The target is an Hpt domain-containing protein from an unclassified Labrys, possibly just one domain of it.

Target sequence: MARLRLRFVDRARDQLDALRTLAKDLATSTREDHADLVRIAHSLSGASGTFGFPEVSRCAFELETALTTPDGADPAAIRRHLAVLITELEAALG

Starting nanobody, numbered sequentially along the chain: EVQLVESGGGLVQAGGSLRLSCVASGIISSTGAMAWYRQPPGNERDWVATILRDGTLEADSVKGRFTVSRDNAKNTLYLQMNSLEPEDTATYYCWDAKNRIWGQGTLVTVSS

The structures and the changes in binding described here all come from computer prediction, not from laboratory measurement.

The first mutant, D54Y, is predicted to underperform the starting design by a wide margin. The binder's D54 sits in CDR2, where it only grazes the target's R20. With tyrosine there, the complex can no longer be placed with confidence, so we have no new contacts to read. Perhaps a large ring is hard to fit at this edge, or a negative charge near the arginine matters more than so light a contact suggests. The starting design remains the baseline.

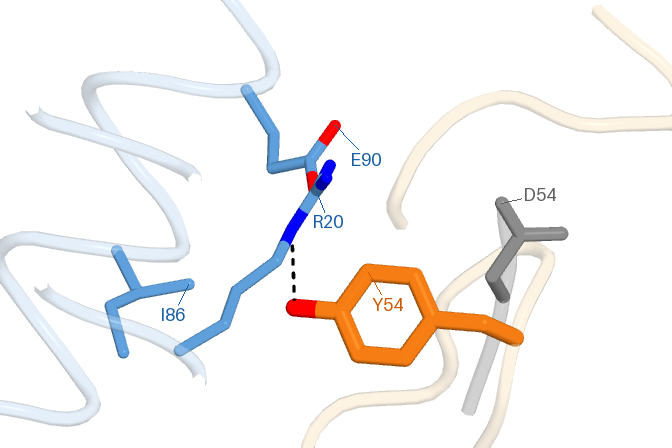
D54Y near the target's R20, I86 and E90, with the old side chain in gray, the new one in orange and target residues in blue. In every panel, a dashed line is a polar contact in that particular model; the text follows the consensus of the predictions, so the two can differ.

The T56S/N99R mutant is expected to bind the target about as well as the baseline. Neither the binder's position 56 in CDR2 nor its position 99 in CDR3 keeps a steady contact with the target, before or after mutation, which probably explains the tolerance. Elsewhere, the binder's framework D60 now packs against the target's R79, already its salt-bridge partner, to no evident benefit. Neither mutation is kept.

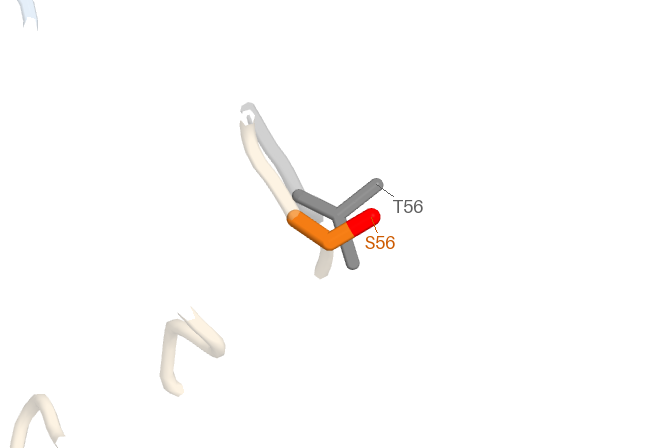
T56S, with no target residue close enough to be drawn.

The L57F mutant is predicted to bind less strongly than the baseline. The binder's L57, in CDR2, rests on the target's A83 and I86, a hydrophobic patch on the face of a helix. Phenylalanine holds on to both and extends to the target's A23, which looks like a reasonable use of a larger nonpolar group. However, the binder's R53 loses its backbone hydrogen bond to the target's E90. The ring may gain its extra reach by unsettling the rest of the loop. The baseline is unchanged.

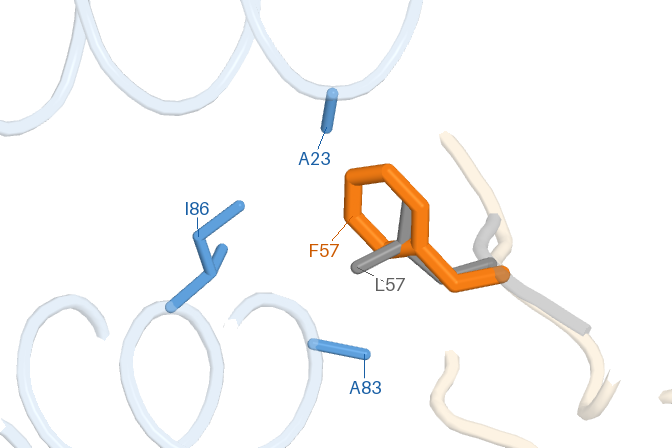
L57F with the target's A23, A83 and I86.

With L57F and A97P together, the predicted interaction benefits. The binder's F57 again covers the target's A23, A83 and I86, and the R53 backbone hydrogen bond is again missing. What differs is CDR3, where A97 only brushed the target's T87 and A91 and proline now sits against A91. The binder's W95 also gains a hydrogen bond to the target's E88, and its L52 picks up the target's R20, while its A33 slips off T87.

Since L57F alone was unfavorable, the comparison points to the proline, at least in this background. Its ring offers a compact nonpolar surface and restricts the backbone, which may hold CDR3 in a shape that suits the helix. The double mutant becomes the baseline.

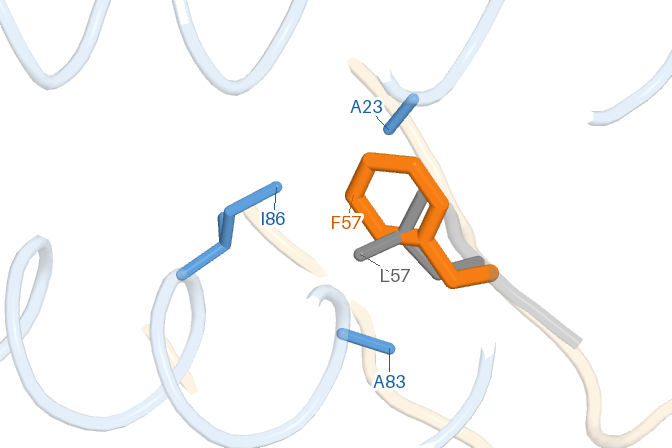
L57F in the L57F/A97P mutant, with the target's A23, A83 and I86.

R53Y with G55W greatly weakens predicted binding. In this baseline the binder's R53 forms a salt bridge with the target's E90, and its G55 lies just within reach of the target's R20. The mutant yields no reliable complex. Tyrosine removes the positive charge, while tryptophan puts the largest side chain where there was none, in a part of CDR2 that may need the flexibility of glycine. Either could be responsible, and both are dropped.

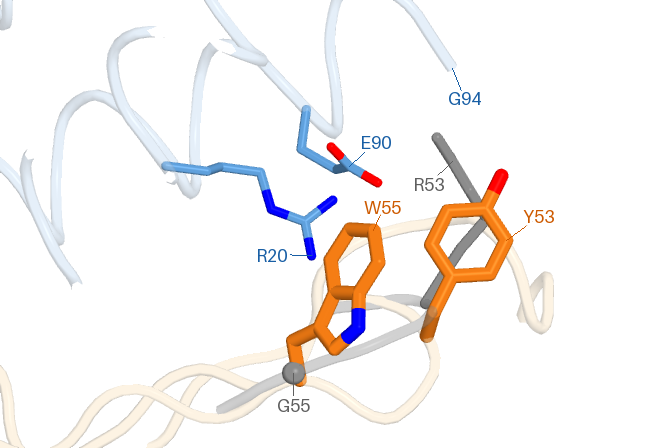
G55W and R53Y laid onto the earlier design's pose, with the target's R20, E90 and G94.

A33S with L52I is computed to be strongly unfavorable. The binder's A33, in CDR1, packs against the target's E90, and serine keeps that contact while adding a hydrogen bond to the backbone of the target's T87. In CDR2, isoleucine retains the contacts of L52 with the target's R20 and E90 and adds I86. These contacts do not explain the result. Burying a hydroxyl can be costly, and isoleucine branches closer to the backbone than leucine does, but this pair cannot tell us whether either matters. The baseline stays.

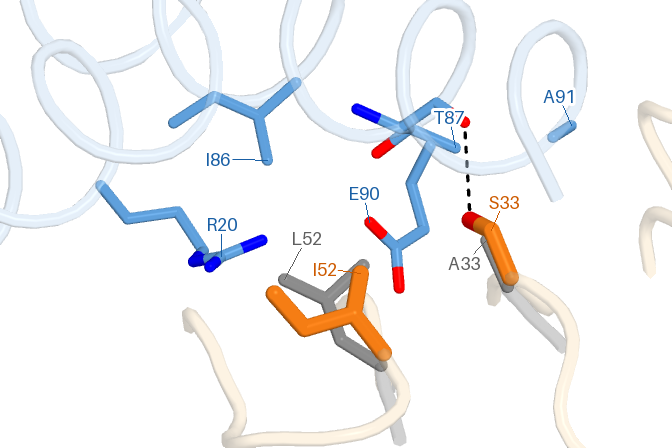
L52I and A33S with the target's R20, I86, T87, E90 and A91.

The R53K/P97A mutant is expected to underperform the baseline. Lysine at the binder's position 53 fails to maintain the salt bridge that arginine made with the target's E90. Returning position 97 to alanine reduces the packing on the target's A91 to a glancing touch of T87 and A91. The contacts that arrived with the proline go too, namely the binder's W95 with the target's E88 and its L52 with R20. This fits a useful role for P97, although the lysine could share the blame. Neither change is carried forward.

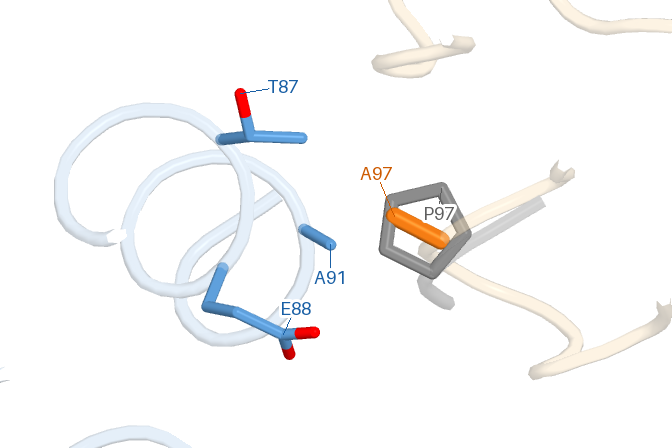
P97A with the target's T87, E88 and A91.

The G32N/P97A mutant is predicted to bind less avidly than the baseline. The binder's position 32, in CDR1, has no lasting contact with the target as either glycine or asparagine. A97 once more only skims the target's T87 and A91, and the hydrogen bond from the binder's W95 to the target's E88 disappears, although the binder's A33 regains T87. Losing the same bond in both reversions suggests that the proline helps to position W95, though an indirect effect of G32N cannot be excluded. The baseline keeps G32 and P97.

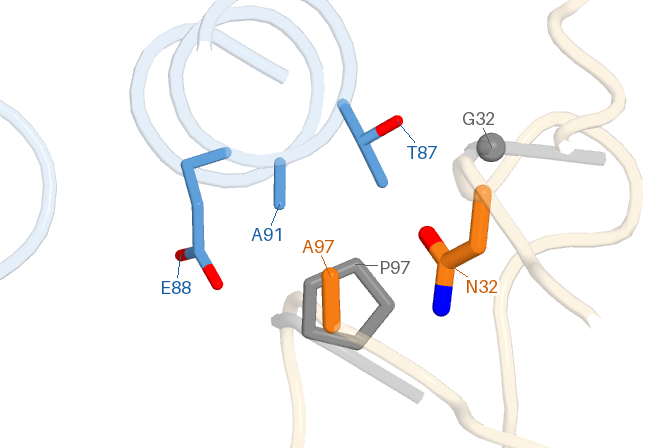
P97A and G32N with the target's T87, E88 and A91.

It seems from the prediction that the A33P mutant binds more strongly than the baseline. Alanine at this CDR1 position packed only against the target's E90, whereas proline reaches both E90 and A91. The target's A91 now has the binder's P33 and P97 against it, coming from different loops. A small, rigid, nonpolar ring plausibly fills the space over this alanine and steadies CDR1 as well. As a single mutation, A33P can take the credit, and it joins L57F and A97P in the baseline.

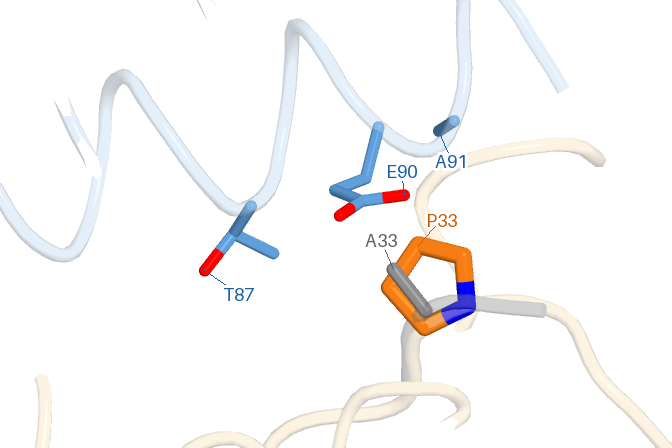
A33P with the target's T87, E90 and A91.

With N99R alone, the predicted interaction is essentially unaffected. As before, neither asparagine nor arginine at this CDR3 position settles onto the target. The target has acidic residues at the interface, but an added positive charge apparently does little without a partner in reach. The baseline retains N99.

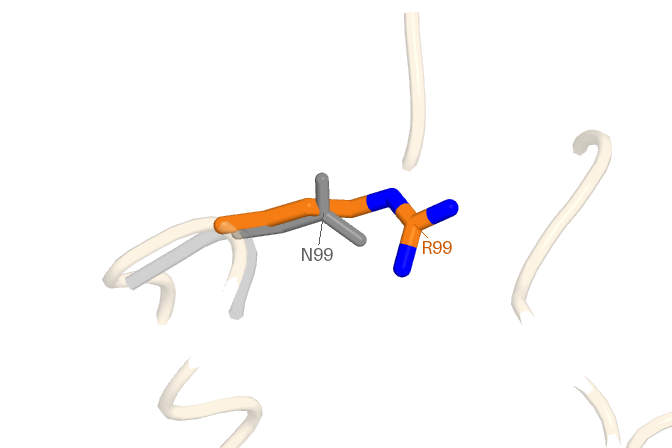
N99R, with no target residue close enough to be drawn.

R53K on its own has no appreciable effect on modelled binding. In the current baseline, the binder's R53 no longer holds a steady contact with the target, and lysine makes none either. The earlier salt bridge to the target's E90 thus appears dispensable here. The result also makes P97A the likelier cause of the decline in R53K/P97A, although the backgrounds differ. The mutation is not adopted.

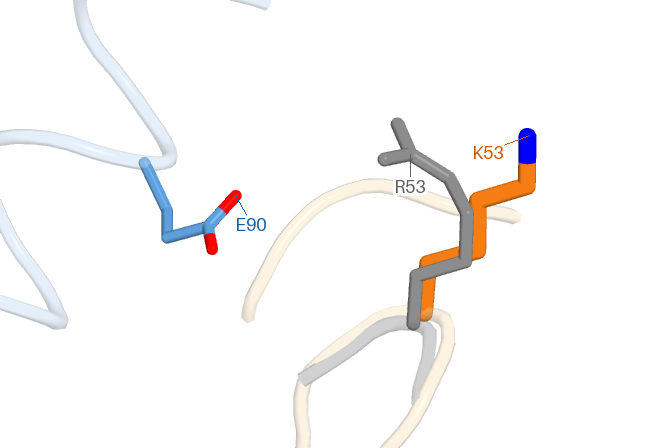
R53K with the target's E90.

D54E with K98R is predicted to be highly unfavorable. The binder's D54 now forms a salt bridge with the target's R20 while lying close to the like-charged E90, and its K98, in CDR3, just grazes the target's A91. Both mutations preserve charge, yet no dependable binding pose emerges. The extra methylene of glutamate might misplace the carboxylate between an attractive neighbor and a repulsive one, or the broader tip of arginine might disturb CDR3. We cannot separate the two, and the baseline stands.

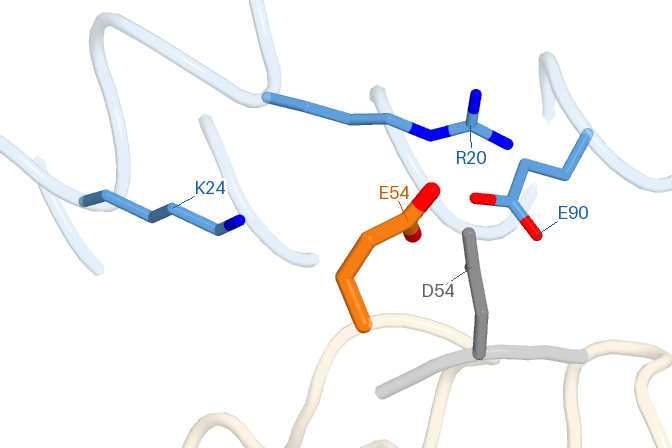
D54E with the target's R20, K24 and E90.

The L52Y/K98H mutant is computed to fall far short of the baseline. The binder's L52 lies against the target's R20 and E90, while its K98 has only that marginal contact with A91. The mutant cannot be positioned convincingly on the target. Tyrosine may be too bulky for the space that leucine occupies, but histidine also changes the shape at position 98 and largely removes its charge, so the cause is uncertain. Both mutations are discarded.

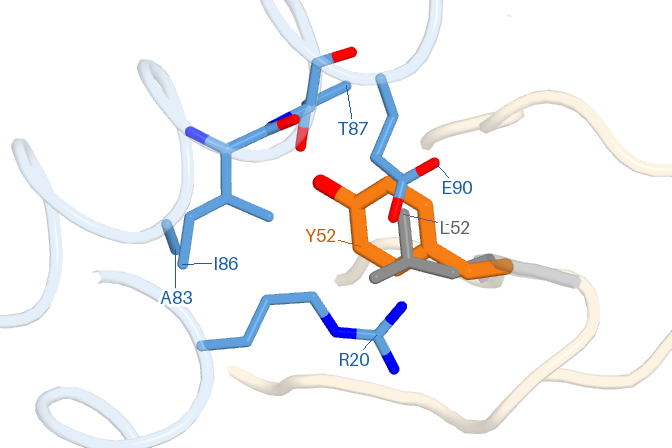
L52Y laid onto the earlier design's pose, with the target's R20, A83, I86, T87 and E90.

The P97Q mutant is expected to bind far less avidly than the baseline. The binder's P97 packed against the target's A91, and with glutamine there is no trustworthy model of the complex. This single mutation both frees the backbone and brings a longer, polar side chain to a small nonpolar contact. Taken with the alanine reversions, it suggests that the position needs compactness and rigidity together. P97 stays.

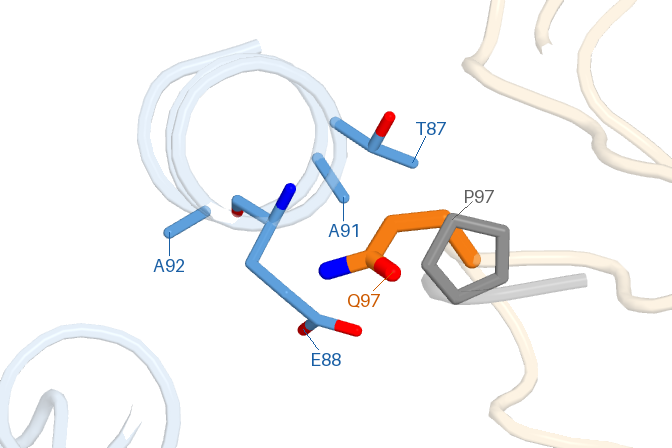
P97Q laid onto the earlier design's pose, with the target's T87, E88, A91 and A92.

The P33G/D54L mutant appears, in the prediction, to bind much less strongly than the baseline. Glycine removes the binder's ring from the target's E90 and A91 and should loosen CDR1. Leucine removes the carboxylate that paired with the target's R20, though it also removes the like charge near E90. The resulting pose is too uncertain to interpret. Changes at both positions have mattered on their own, so either could account for this, and neither is kept.

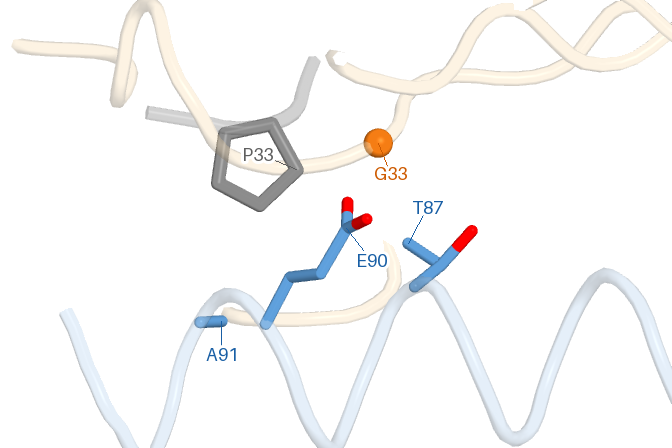
P33G with the target's T87, E90 and A91.

With T50S and R53K together, the predicted interaction benefits. The binder's T50, in CDR2, both hydrogen-bonds to and packs against the target's T87, and serine does the same with one methyl group fewer. The binder's L52 now packs on T87 too, and K53 makes a backbone hydrogen bond to the target's E90, where R53 had no steady contact. Meanwhile the binder's D54 gives up its salt bridge to the target's R20, so that pairing is apparently not essential.

R53K alone was neutral on this same baseline, which implicates T50S, either by itself or in concert with the lysine. Removing the methyl may let CDR2 settle closer to the helix. Both mutations are carried forward.

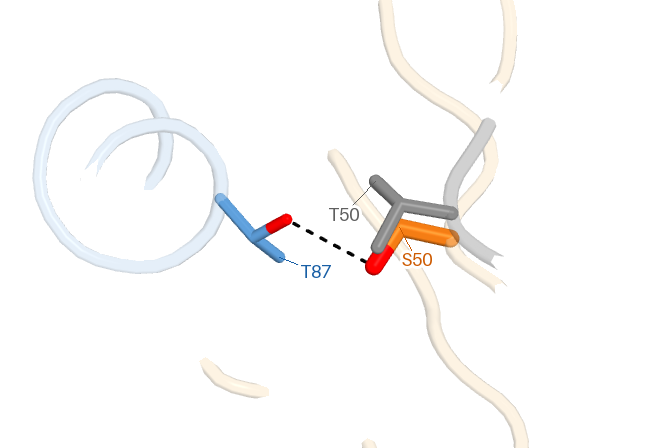
T50S with the target's T87.

This mutant is the best design of the run. It carries A33P, T50S, R53K, L57F and A97P, has a confidently modelled interface, and is predicted to bind far better than the starting nanobody.

Final sequence: EVQLVESGGGLVQAGGSLRLSCVASGIISSTGPMAWYRQPPGNERDWVASILKDGTFEADSVKGRFTVSRDNAKNTLYLQMNSLEPEDTATYYCWDPKNRIWGQGTLVTVSS

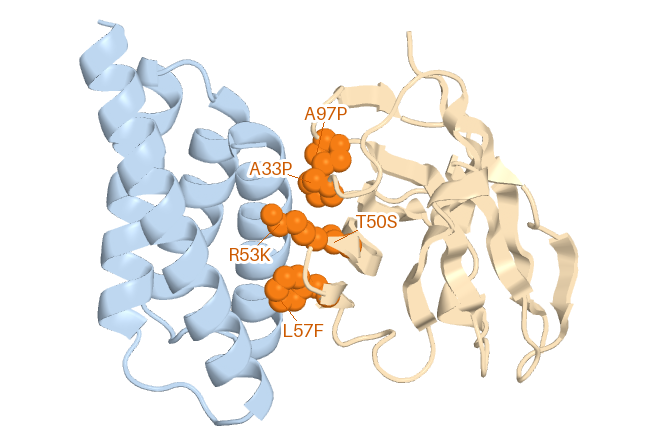
The whole final complex, with the target in pale blue, the binder in pale orange and the side chains that differ from the start as orange spheres.

For this target, the predictions favor a binder that fits closely along the helix running from A76 to A91. Around the target's E90 and A91 they favor compact, rigid, nonpolar side chains, supplied by prolines at binder positions 33 and 97. The target's T87 suits a small hydroxyl at position 50 with leucine beside it at 52, while E90 takes a backbone hydrogen bond from position 53. The target's A23, A83 and I86 accommodate the binder's F57, although that ring was unfavorable until P97 accompanied it.

Other anchors in the final model were never mutated, so their importance is inferred from contacts alone. The binder's framework W47 covers the target's R80, A83 and V84, and its acidic D46 and D60 pair with the target's R80 and R79, respectively. From CDR3, W95 and R100 give the target's E88 a hydrogen bond and a salt bridge, and R100 also rests against the target's E55.

The predictions argue against replacing either proline or putting tyrosine at binder position 54, and every mutant that lost D54 fared badly, even though its salt bridge comes and goes. Aromatics at 52, 53 and 55 and substitutions at 98 also deserve caution, though they were seen only in pairs. Changes at 56 and 99, which stay clear of the target, offer little. Overall, the predictions favor small adjustments of shape and loop rigidity next to the target's T87, E90 and A91 over added bulk or charge.